How can a small helical protein grip a surface where oily side chains lie among charged and polar ones? It has to cover the first kind without leaving the second short of partners. That is the problem posed by this site on a HigA family addiction module antitoxin from Pseudomonas.

Target sequence: MSRIGMRPIHPGEILSEEFLKPLGMTTEALARSLNETEAEIGDVVSQQAGVSAGLAKKLSIQLNTTPEFWLNLQSSFDLRTAQIERG

Starting binder, a 79-residue minibinder: MSEEEEEKILKEMIIKLKEETKDLDLSNDEDLWEMLRIIIKYQIKRKKINGKEFEPYPELQDLINELEHIAFDQMIKNV

Predicted structure:
């Protein structure tokens, strides 16, 4: 049942729970390092906004991932969300 | 930390990453997310070894990229 009903996982949840929290990094510190506003990063972490291609590139450099990691998370979220809306 | 000590630690991470992911059932979404969490854990451990500077260790980075590709491809198939 969990496989069929697994909720979409937003890239902001991954950013907050799997990167910022273990690194002891605040959204303010991340925004500063990316030369982005705290509001923009906060919107992603609060799941009000997705990860754009531009942000994915900045995150990949700062957090040592590929840009594709973030884009794939966003695509997975979008596909799961669309699946739930269809069904 | 010496370059030799760093390389030994990174090689041990490759072994552990393979061990931690080999028994995951990728048809199970919870295991797929666990695989991503394990990958992220090793990215963070690698970053902490270099402090604020990070230089890719190609062999570890190649494995991480491969596992990411597998995980995301399977996530699409499971939708």
């Amino acid at each position: 049942m969990s496989r069929i009903g697994m909720r979409p996982i937003h890239p902001g949840e991954i950013l907050s729970e799997e990167f910022l929290k273990p690194l002891g990094m605040t959204t303010e510190a991340l925004a500063r390092s990316l030369n982005e506003t705290e509001a923009e990063i906060g919107d992603v972490v609060s799941q009000q906004a997705g990860v754009s291609a531009g942000l994915a590139k900045k995150l990949s450099i700062q957090l040592n991932t590929t840009p594709e990691f973030w884009l794939n998370l966003q695509s997975s979220f979008d596909l799961r969300t669309a699946q739930i809306e269809r069904g | 930390m010496s370059e030799e000590e760093e390389e030994k630690i990174l090689k041990e991470m490759i072994i552990k990453l393979k061990e931690e992911t080999k028994d995951l059932d990728l048809s199970n979404d919870e295991d797929l997310w666990e695989m991503l969490r394990i990958i992220i854990k090793y990215q963070i451990k690698r970053k902490k070894i270099n402090g604020k500077e990070f230089e890719p260790y190609p062999e570890l980075q190649d494995l991480i990229n491969e596992l990411e590709h597998i995980a995301f491809d399977q996530m699409i198939k499971n939708v």

Every structure and outcome here is computed from a model of the interface, and none is measured. Each trial mutates the template, meaning the best binder so far.

## Trial 1: N28 and R46

Are N28->F and R46->S together bad news for predicted binding? The binder's N28 lies in a loop with no lasting target contact, and R46, in helix 2, only grazes target N64.

No, the prediction is neither good nor bad, and the template stays. Neither new side chain keeps hold of the target, so both probably lie outside the working interface.

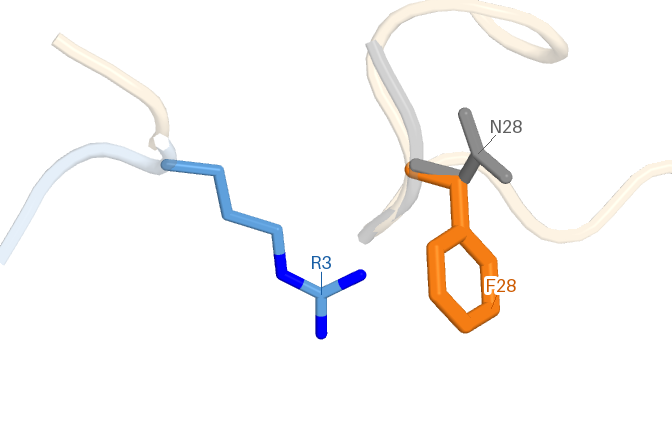
N28->F near target R3, with the old side chain gray, the new one orange and the target's residues blue. Dashes in these pictures mark polar contacts in a single prediction; a bond that most other predictions lack is treated as absent in the text.

## Trial 2: M75

Would M75->Y be worth keeping? The methionine, in the binder's helix 3, brushes target S76 and R80.

No, predicted binding declines steeply. Tyrosine rests against target M6, S76 and R80, so added contact does not explain the loss. A rigid ring may fit poorly where a flexible chain can adapt.

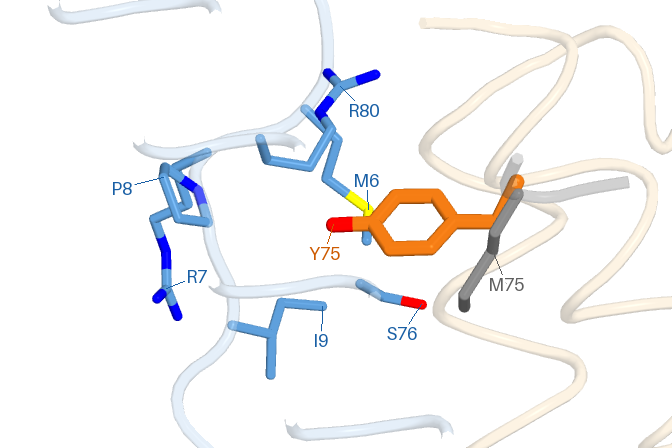
M75->Y with target M6, I9, S76 and R80.

## Trial 3: I40

If I40->V shortens the helix 2 residue lying against target E18, F19 and F69, does modelled binding go down?

Yes, it is predicted to drop, and isoleucine stays. Valine reaches the same neighbors, leaving the cause unclear; in this template it may fill the space less snugly.

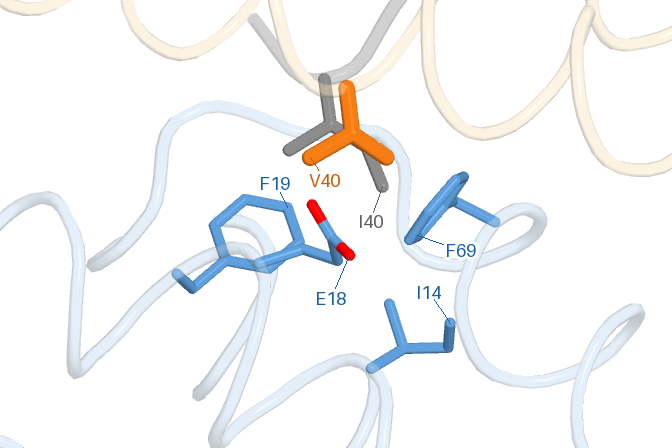
I40->V with target I14, E18, F19 and F69.

## Trial 4: S27 and K47

Is a variant with S27->E and K47->L predicted to bind more tightly than the template? Loop residue S27 has no regular partner, while K47, in helix 2, hydrogen-bonds to the backbone of target Q62.

Yes, more tightly in the model, and both mutations enter the template. E27 stays clear of the target, while L47 nestles against target L23 and L63. Burying leucine among leucines plausibly outweighs an exposed hydrogen bond, though neither mutation is tested alone.

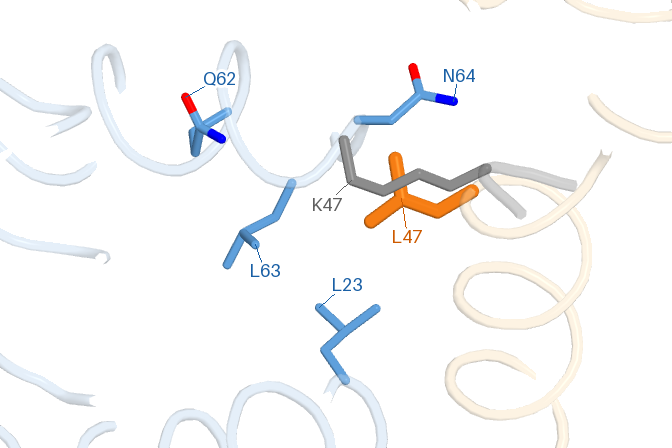
K47->L with target L23, Q62, L63 and N64.

## Trial 5: W33 and M75

Do W33->M and M75->W help, hurt or make no difference? In helix 2, W33 covers target M6, I9, I14 and L73; M75 skims target S76 and R80.

They hurt predicted binding badly and are dropped. M33 retains only target I9, W75 leans on target M6, I9 and S76, and the salt bridge from binder D29 to target R80 disappears. Uncovering the hydrophobic patch and placing another ring at 75 could both contribute.

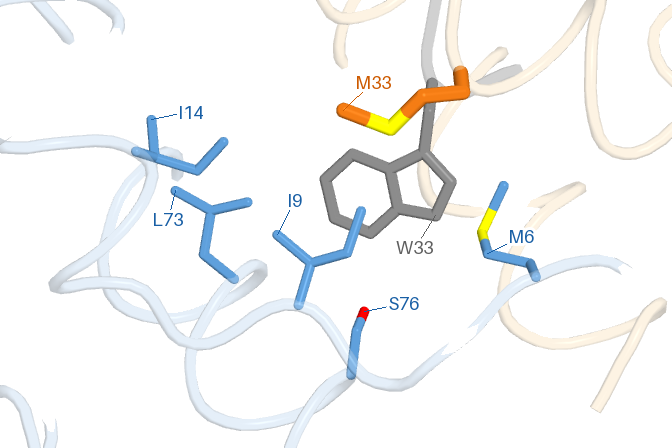
W33->M with target M6, I9, I14 and L73.

## Trial 6: E30

What is the expected effect of E30->V, at a helix 2 position resting on target M6?

Essentially none is expected, so the template stands. Valine hardly reaches M6, suggesting that this contact contributes little.

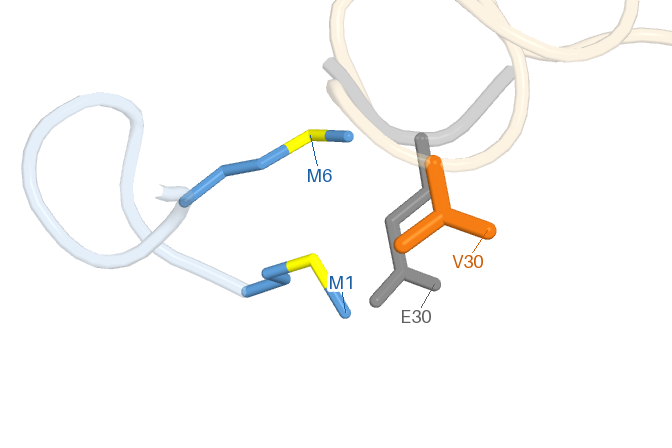
E30->V with target M1 and M6.

## Trial 7: L47 and F72

Is combining L47->K with F72->L bad news? L47 sits against target L23 and L63, and F72, in helix 3, against target F69, N72 and L73.

No, predicted binding is about the same, and neither is adopted. K47 only grazes target L23 and Q62. L72 meets target E68, F69 and N72, while binder M75 settles onto target N72, L73 and S76. A gain around 72 may offset a loss at 47.

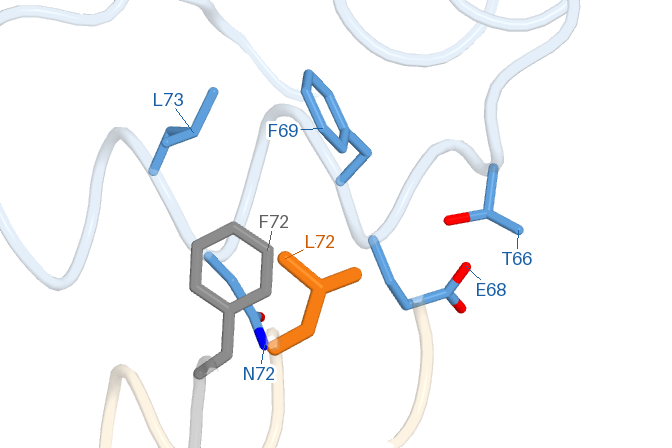
F72->L with target E68, F69, N72 and L73.

## Trial 8: L47 and V79

Would L47->K and V79->A be worth adopting together? L47 touches the target's L23 and L63, and the binder's last residue, V79, lies against target L79, R80 and Q83.

No, modelled binding declines. K47 merely brushes target Q62; A79 stays on target L79 and forms a backbone hydrogen bond to target Q83. Both ends of the interface lose nonpolar contact, so either could be responsible.

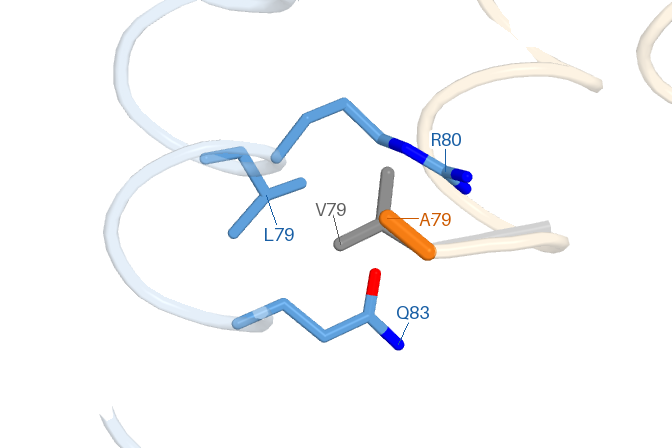
V79->A with target L79, R80 and Q83.

## Trial 9: E30 and F54

With E30->S and F54->H, does computed binding go down? E30 rests on target M6, and loop residue F54 on target N64.

No, it holds steady in the prediction, and the template is unchanged. S30 scarcely meets M6 and H54 loses touch with the target, so both original contacts look dispensable.

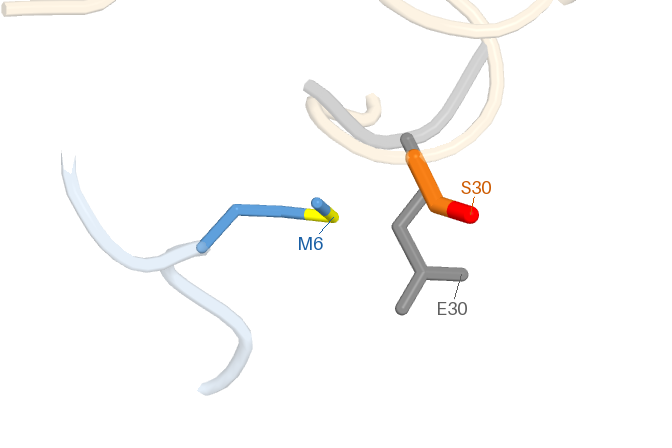
E30->S with target M6.

## Trial 10: I44

Is the I44->V variant expected to bind more tightly than the template? This helix 2 isoleucine presses on target F19 and L23.

Yes, it is predicted to, and V44 is carried forward. Its partners are the same, so contacts alone give no explanation. The smaller hydrophobic side chain may let the helix seat more comfortably.

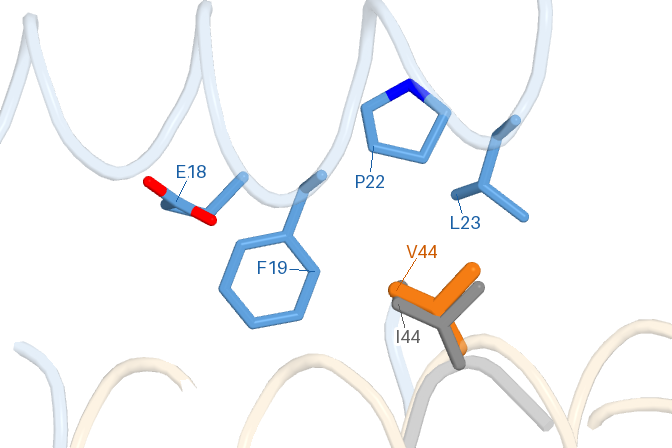
I44->V with target E18, F19, P22 and L23.

## Trial 11: D29 and E68

How do D29->N and E68->K rate: helpful, harmful or neutral? D29, in helix 2, touches target M6 and forms a salt bridge with target R80; E68, in helix 3, lies on target F69.

Very harmful, by the prediction, and both are discarded. N29 keeps M6 but loses the salt bridge, while K68 still touches F69. The broken ion pair, the long positive side chain at 68, or both may be the cause.

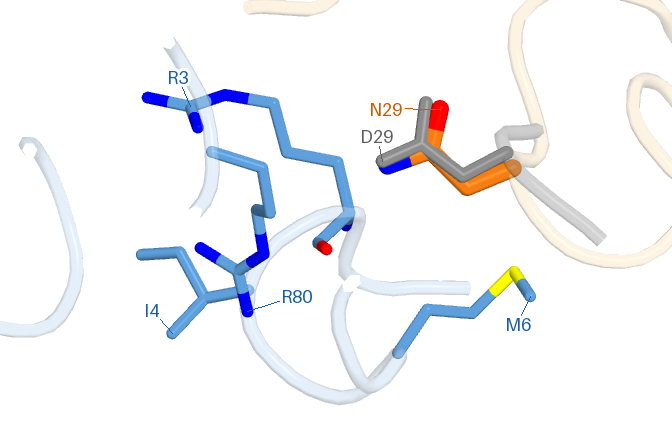
D29->N with target R3, I4, M6 and R80.

## Trial 12: D29 and K52

In short, what should be expected from D29->E and K52->Q? D29 contacts target M6 and R80, whereas loop residue K52 has no stable partner.

No real effect is expected, and the template remains. E29 preserves both the M6 contact and the salt bridge, so either acid seems to serve. Q52 just grazes target Q62.

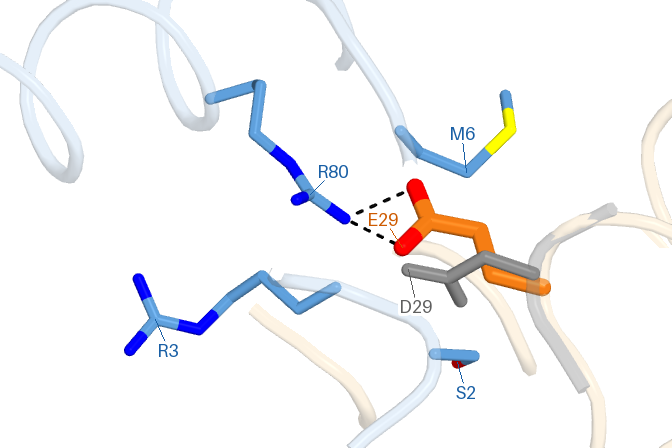
D29->E with target S2, R3, M6 and R80.

## Trial 13: E68 and F72

Are E68->S and F72->L bad news for the binder? Both original residues lie on target F69, and F72 also meets target N72 and L73.

No, the prediction is good news, and both join the template. S68 and L72 keep those partners. Binder L36 now reaches target F69, and binder Q43 and Q61 gain hydrogen bonds to the backbone of target L63 and N64, respectively. The smaller side chains may together let the helices settle closer.

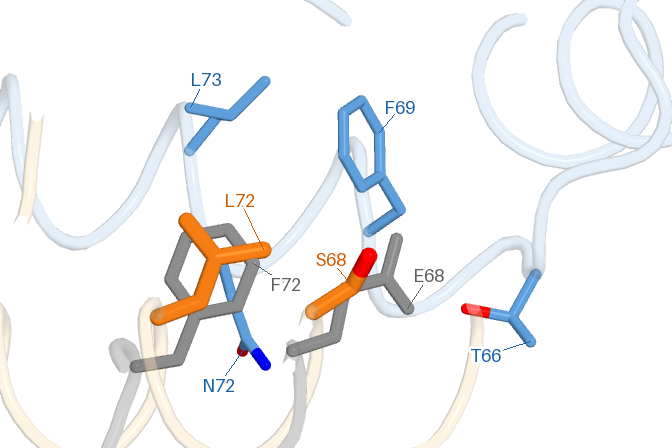
F72->L and E68->S with target T66, F69, N72 and L73.

## Trial 14: Q61

Would Q61->A be worth keeping? This helix 3 glutamine hydrogen-bonds to target N64, including its backbone.

Not especially; predicted binding barely changes, so Q61 stays. Alanine makes no lasting contact, but binder R46 picks up a hydrogen bond to the N64 backbone, perhaps compensating.

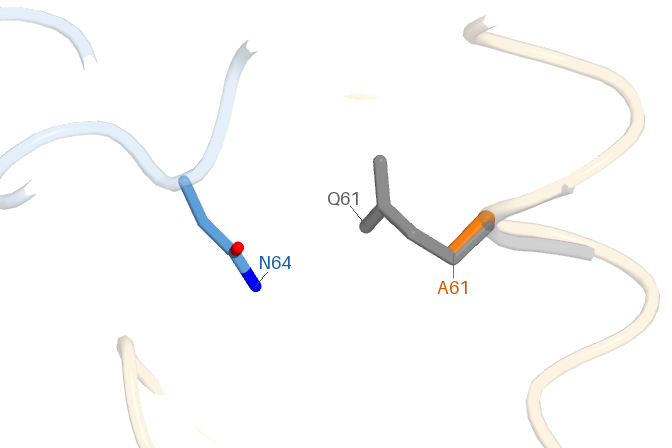
Q61->A with target N64.

## Trial 15: K52

If K52->S replaces this loop lysine, which has no consistent target contact, does predicted binding fall?

No, the model has it holding level, and lysine is retained. Serine only skims target I61 and Q62, probably too lightly to matter.

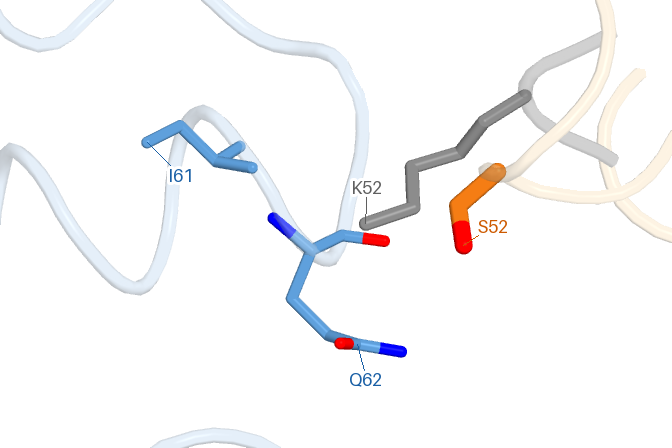
K52->S with target I61 and Q62.

## Trial 16: D29 and I40

Is a variant carrying D29->Q and I40->V predicted to bind more tightly? D29 touches target M6 and pairs with target R80, and I40 lies against target E18, F19 and F69.

No, about as tightly in the prediction, so the template stands. Q29 loses the salt bridge and barely reaches M6, while V40 keeps its neighbors. The cost of valine in trial 3 thus seems to depend on context. The salt bridge also looks dispensable here, which casts suspicion on K68 in trial 11.

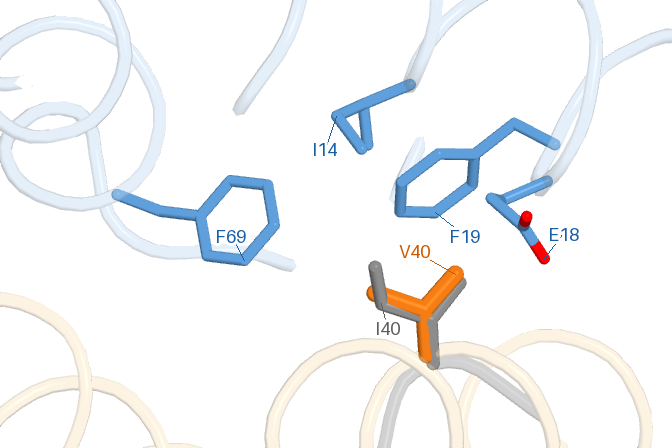
I40->V with target I14, E18, F19 and F69.

## Trial 17: K52 and I76

Do K52->R and I76->V help, hurt or neither? K52 stays off the target, while I76, in helix 3, rests on target N72 and S76.

Neither, as computed, and they are not kept. R52 finds no partner, V76 holds only S76, and binder Q43 loses its hydrogen bonds to the target backbone. These losses appear tolerable.

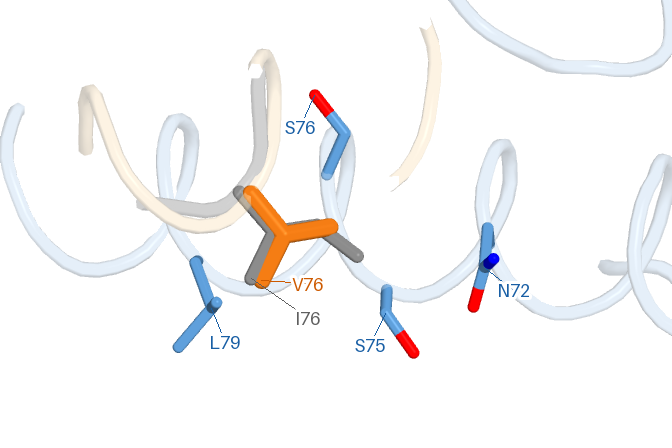
I76->V with target N72, S75, S76 and L79.

## Trial 18: L36 and L47

What effect is expected from L36->Y and L47->F? Both sit in helix 2, L36 against target F69 and L47 against target L23 and L63.

They are expected to diminish binding greatly and are rejected. The binder takes a different pose, with Y36 hydrogen-bonding to target S76 and F47 lying on target T65 and F69. One or both rings may be too bulky for the original fit.

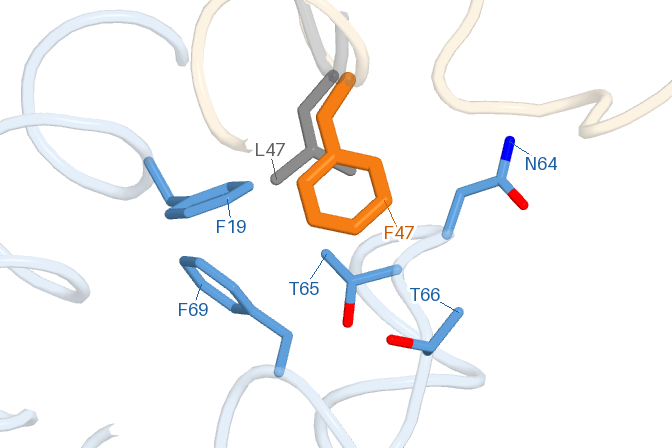
L47->F with target F19, N64, T65, T66 and F69, the old binder laid onto the new pose.

## What the target wants

The best design is the template from trial 13, carrying S27->E, I44->V, K47->L, E68->S and F72->L. It is predicted to bind far better than the start, with a confidently modelled interface.

Final sequence: MSEEEEEKILKEMIIKLKEETKDLDLENDEDLWEMLRIIIKYQVKRLKINGKEFEPYPELQDLINELSHIALDQMIKNV

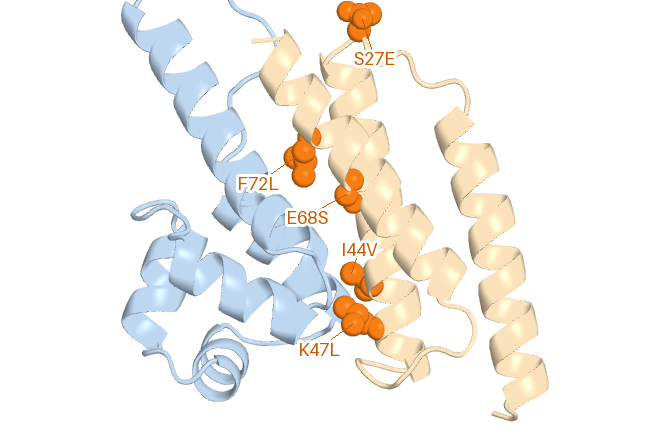
The whole final complex, with the target pale blue, the binder pale orange and side chains that differ from the start as orange spheres.

The predictions favor a hydrophobic stripe along the binder's helix 2: broad W33 over target M6, I9, I14 and L73, then aliphatic L36, I40, V44 and L47 along target F69, F19, L23 and L63. On helix 3, they favor small S68 together with L72 around target F69, flexible methionine at 75, and tentatively the terminal V79 against target L79 and R80.

Polar groups line the edges, with binder D29 pairing with target R80, R37 with target E18, and Q43 and Q61 bonding to the target backbone around N64. Of these, the contacts of D29, Q43 and Q61 can each be lost in some variant at little predicted cost. Binder positions 28, 30, 46, 52 and 54 tolerate the replacements tried.

The predictions argue most directly against an aromatic ring at 75. From paired mutations, they also caution against rings at 36 and 47, shrinking W33, and lysine at 68. Overall, they favor nonpolar side chains sized to fit over added bulk.